Client: The target is bacterial holo-[acyl-carrier-protein] synthase: MILGLGVDIVQISRIEAALKRHGRRFENRLFTAEELAYCRKRPRPALHLAGRFAAKEAASKALGTGMRGVSFREIEIIREPSGRPGLRFHGRAAEVARALGVRTAFVSLSHEQGVAVAVVVLEG

The starting nanobody is: QLQLVESGGGLVQAGGSMRLSCAASGSISGYVMGWHRQAPGKQRELVAAILRGFTNYDDSVKGRFTISRDNTKNTVYLQMNSLKVEDTAVYYCARIDVSDPVRLYWGQGTQVTVSS

Consultant: All structures and binding effects discussed here are computed predictions, not measurements.

Client: Numbering each chain sequentially, how would you describe the predicted impact of the binder replacement S99G?

Consultant: Negligible, most likely. This CDR3 residue hydrogen-bonds to target S108 through its backbone, and glycine does the same, so the side chain seems dispensable. The starting design remains the template, the best design so far, on which each trial builds.

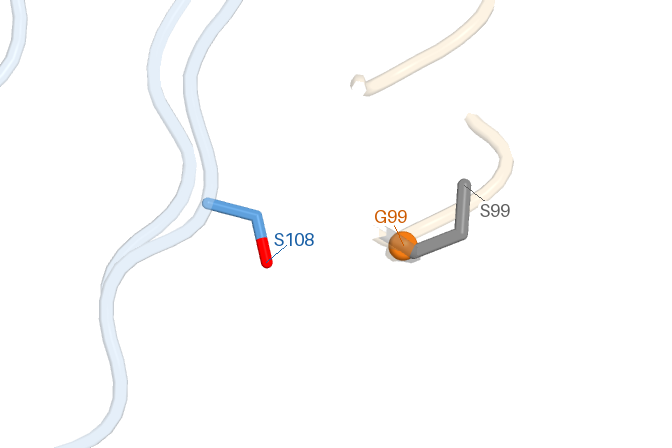
Binder S99G beside target S108, with the old side chain gray, the new one orange and the target blue. In every panel, a dashed line is a polar contact in that particular model; the text goes by what most predictions agree on, which may be fewer bonds.

Client: Relative to the template, would N56A be expected to raise or lower binding?

Consultant: Neither; it is predicted to leave binding unchanged. This CDR2 position trades contact with target K61 for target L5. Its neighbours gain some contacts and lose others, perhaps evening things out. The template stays.

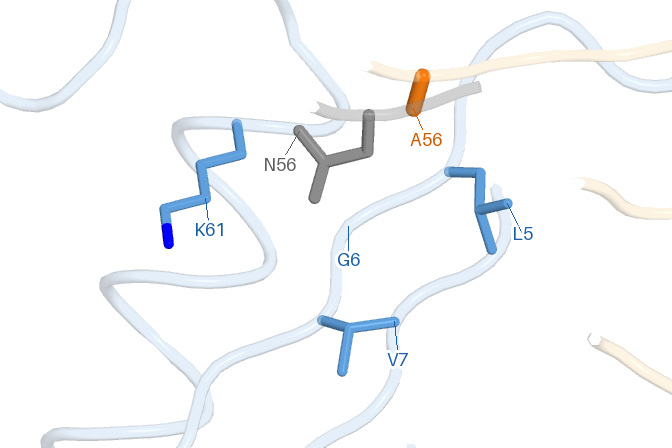
N56A near target L5, G6, V7 and K61.

Client: Is it true that F54Y would leave predicted binding unaffected?

Consultant: Yes, essentially unaffected in the prediction, so it isn't kept. In CDR2, phenylalanine lies against target I2 and L3, while tyrosine touches only I2. One aromatic ring seems to serve about as well as the other.

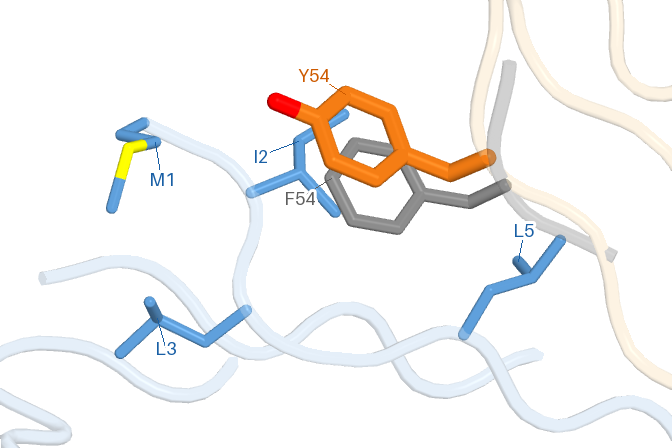
F54Y near target M1, I2, L3 and L5.

Client: What impact is L51Y predicted to have?

Consultant: Negative, most likely. Binder L51, in CDR2, makes hydrophobic contact with target I2 and L5. Tyrosine may be too bulky there, but this variant has no reliably modelled binding position, so that is a guess.

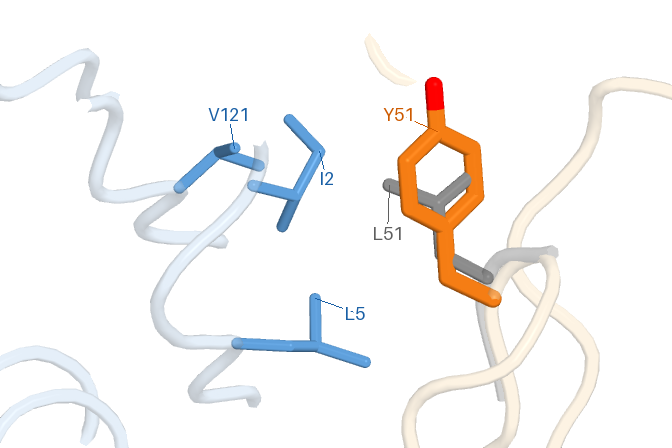
L51Y near target I2, L5 and V121.

Client: Is R52L predicted to raise or lower binding?

Consultant: Lower it, most likely. This CDR2 arginine only grazes target I2, and the leucine variant cannot be placed on the target with confidence. The contacts don't explain the loss.

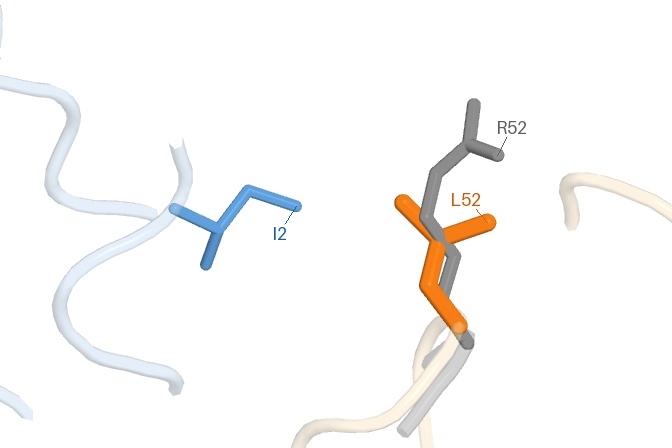
R52L near target I2.

Client: Would F54V leave modelled binding unaffected?

Consultant: No, predicted binding rises sharply. Phenylalanine touches target I2 and L3; valine keeps I2 and meets G4 instead, while binder V32 gains contact with target L5. Since G4 has no side chain, a compact, branched residue may let CDR2 settle closer to that target strand. This variant becomes the template.

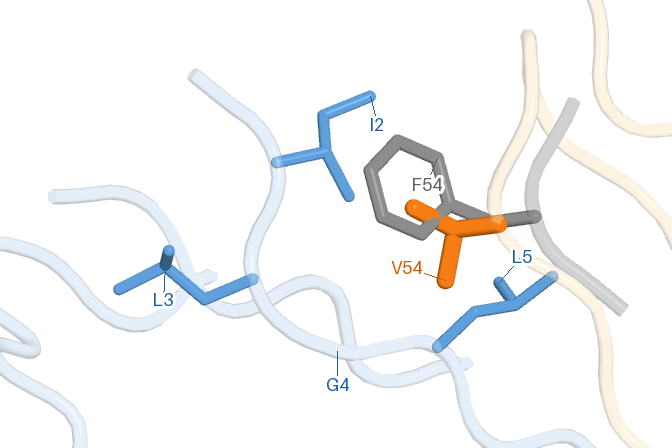
F54V near target I2, L3, G4 and L5.

Client: How would you describe the expected impact of N56Y?

Consultant: Strongly negative, most likely. In the new template, binder N56 hydrogen-bonds to the backbone of target L5 as well as touching target K61. Tyrosine keeps the K61 contact but gives up the bond, which probably helps hold CDR2 against the strand.

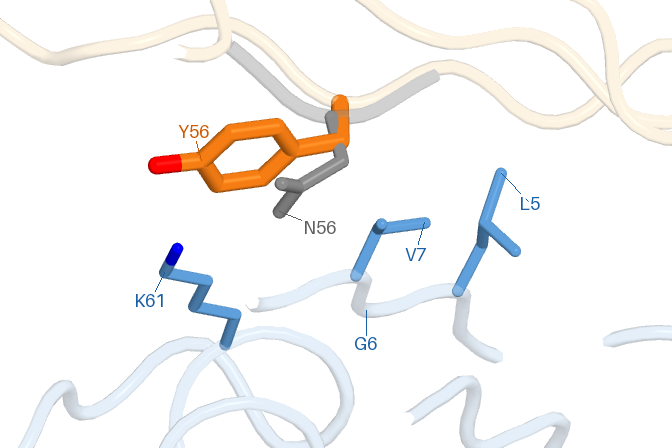
N56Y near target L5, G6, V7 and K61.

Client: Would L104K be expected to raise or lower binding?

Consultant: Lower it, most likely. Either residue at this CDR3 position reaches target V117, but charged lysine is presumably a poorer partner for a hydrophobic valine. Binder P101 also loses its packing against target S110, as does binder V102 against target L109.

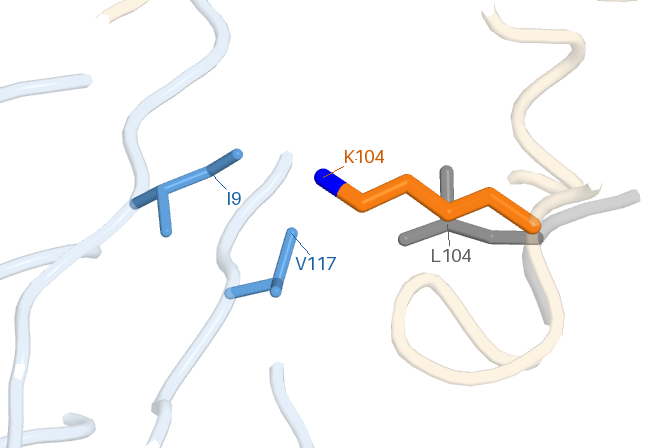
L104K near target I9 and V117.

Client: Is it true that S99G would leave this template's computed binding unaffected?

Consultant: Yes, essentially no change is predicted. The backbone hydrogen bond to target S108 again survives. Binder V102 picks up target V117 while binder N56 leaves target K61, and the template keeps its serine.

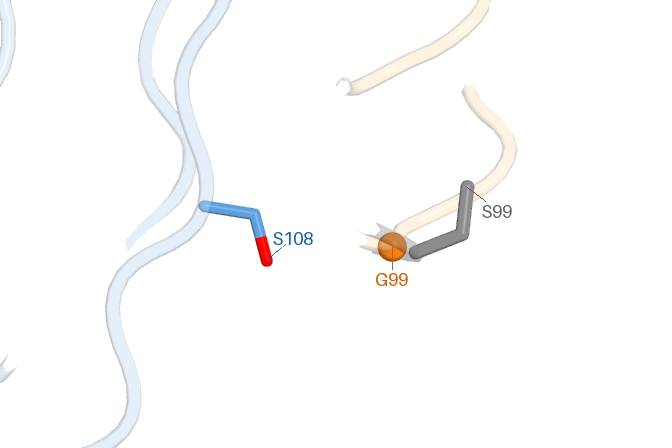
S99G beside target S108.

Client: What impact is I50F predicted to have?

Consultant: Negative, most likely. Both side chains at this CDR2 position merely brush target L5, so the effect may be indirect. Binder V32 and N56 lose target L5 and K61 respectively, although binder I96 gains target V119.

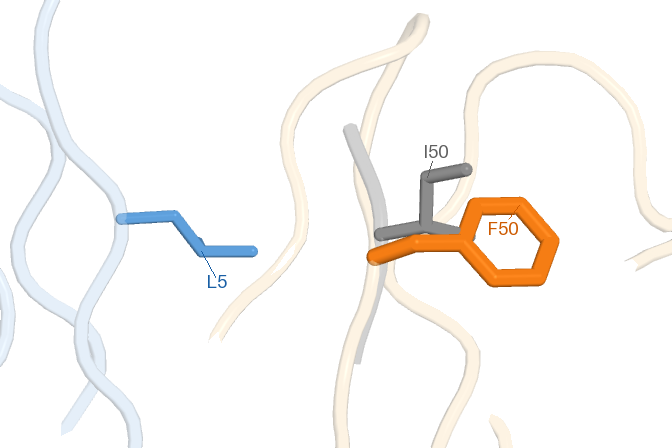
I50F near target L5.

Client: Relative to the template, is N56H predicted to raise or lower binding?

Consultant: Lower it, most likely. Like tyrosine, histidine stays against target K61 but lacks asparagine's hydrogen bond to the target L5 backbone. Touching K61 is apparently no substitute.

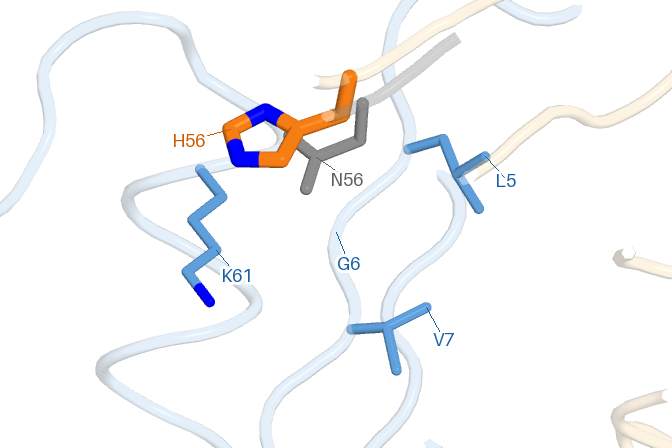
N56H near target L5, G6, V7 and K61.

Client: Would N56G leave modelled binding unaffected?

Consultant: No, binding is expected to drop steeply. Glycine loses both the hydrogen bond to target L5 and the contact with target K61, and only skims L5. Binder V32 loses L5 too. Bulk alone therefore seems unable to explain the losses at this position.

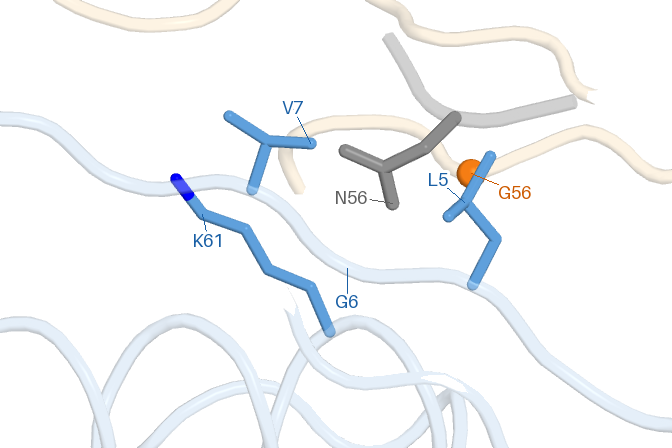
N56G near target L5, G6, V7 and K61.

Client: How would you describe the predicted impact of V54R?

Consultant: Negative, most likely. Arginine keeps target I2, touches target L3 and even hydrogen-bonds to its backbone, but gives up valine's contact with target G4. The new bond apparently doesn't make up for losing a compact fit.

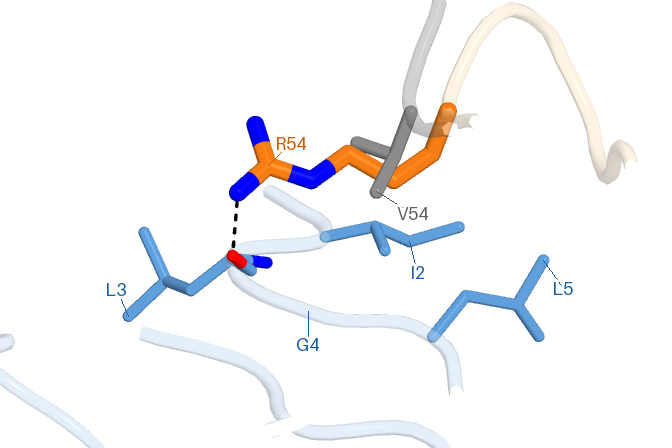
V54R near target I2, L3, G4 and L5.

Client: Is V54M expected to raise or lower binding?

Consultant: Lower it, most likely. Methionine adds target L3 and L5 to valine's I2 and G4, yet binder V32 loses target L5 and binder N56 loses target K61. The longer chain may gain its contacts at its neighbours' expense.

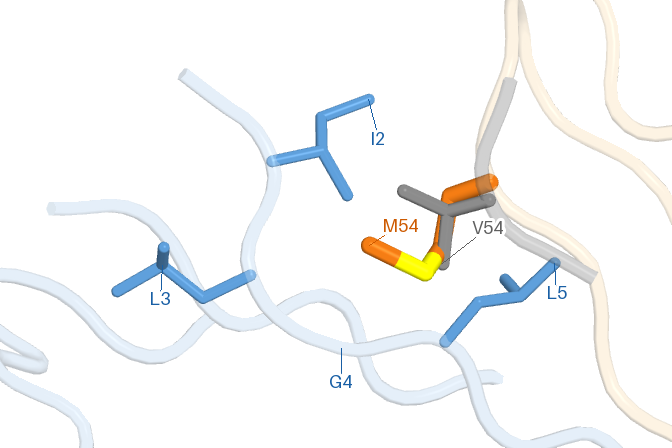
V54M near target I2, L3, G4 and L5.

Client: Is it true that L51V would leave predicted binding unaffected?

Consultant: No, modelled binding falls a long way. Valine still touches target I2 and L5. Elsewhere, binder N56 loses target K61, while binder V102 gains a backbone hydrogen bond to target S108 and packing against S110. These shifts don't explain so large a drop, though the shorter side chain may fill its space less well.

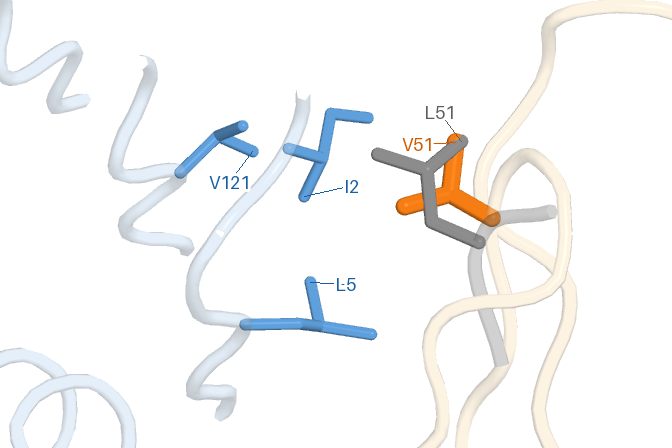
L51V near target I2, L5 and V121.

Client: What impact is V102Y predicted to have?

Consultant: Negative, most likely. This CDR3 valine rests on target S108, L109 and V119, and tyrosine loses V119. Binder I96 and V98 gain contacts, but binder V54, N56 and P101 part from target G4, K61 and S110 respectively. The large ring may shift the nanobody on the target's strands.

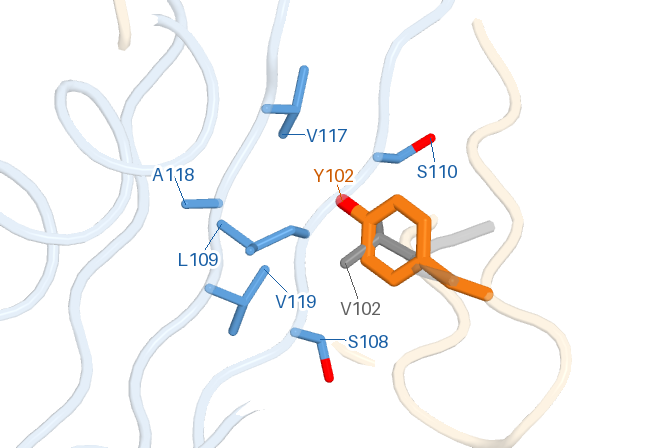
V102Y near target S108, L109, S110, V117 and V119.

Client: Would N56S be expected to raise or lower binding?

Consultant: Raise it, most likely. Serine keeps the hydrogen bond to the target L5 backbone and nestles against L5 instead of K61, while binder framework residue Q43 gains target R14. A shorter polar side chain may make the same bond with a closer fit. This replacement joins the template.

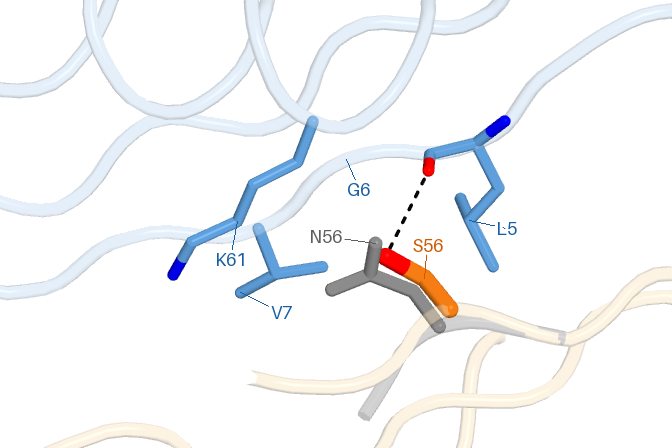
N56S near target L5, G6, V7 and K61.

Client: Which design comes out best overall?

Consultant: F54V/N56S, which has a confidently modelled interface and is predicted to bind far better than the start: QLQLVESGGGLVQAGGSMRLSCAASGSISGYVMGWHRQAPGKQRELVAAILRGVTSYDDSVKGRFTISRDNTKNTVYLQMNSLKVEDTAVYYCARIDVSDPVRLYWGQGTQVTVSS

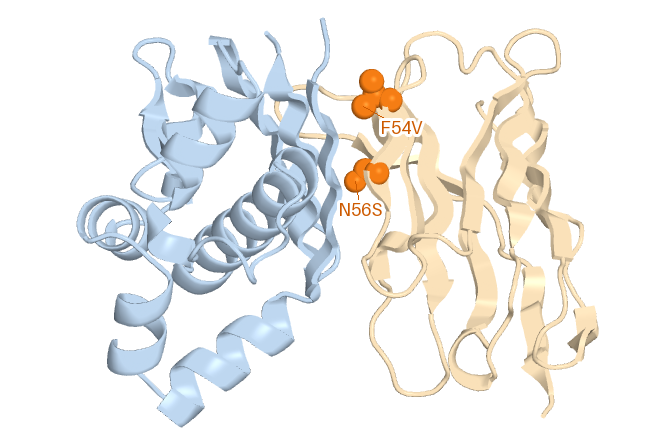
The final complex, with the target pale blue, the binder pale orange and the F54V/N56S side chains as orange spheres.

Client: So what does this target want from a binder?

Consultant: The predictions favor closely fitted hydrophobic side chains along its strands, supported by hydrogen bonds. In CDR3, binder I96 meets target V7, V98 meets target V119, P101 meets target S110, and L104 meets target V117. Binder V102 covers target S108, L109 and V119, and its backbone bonds to L109 and S110. Binder L46 and A49 also cover target V7, W106 covers target I9, and Q43 reaches target Q11 and R14. Of these binder positions, only 102 and 104 are varied in the trials, and tyrosine and lysine respectively are disfavored. Binder position 99 accepts serine or glycine.

In the binder's CDR2, the predictions favor leucine at 51 against target I2 and L5, compact valine at 54 against target I2 and G4, and a small hydrogen-bonding serine at 56 for the target L5 backbone. They argue against valine or tyrosine at 51, long or aromatic side chains at 54, and rings or glycine at 56. Alanine at 56 is neutral, but is tried only alongside F54, where asparagine lacks that bond anyway. They also favor keeping binder I50 and R52, even though both hardly contact the target.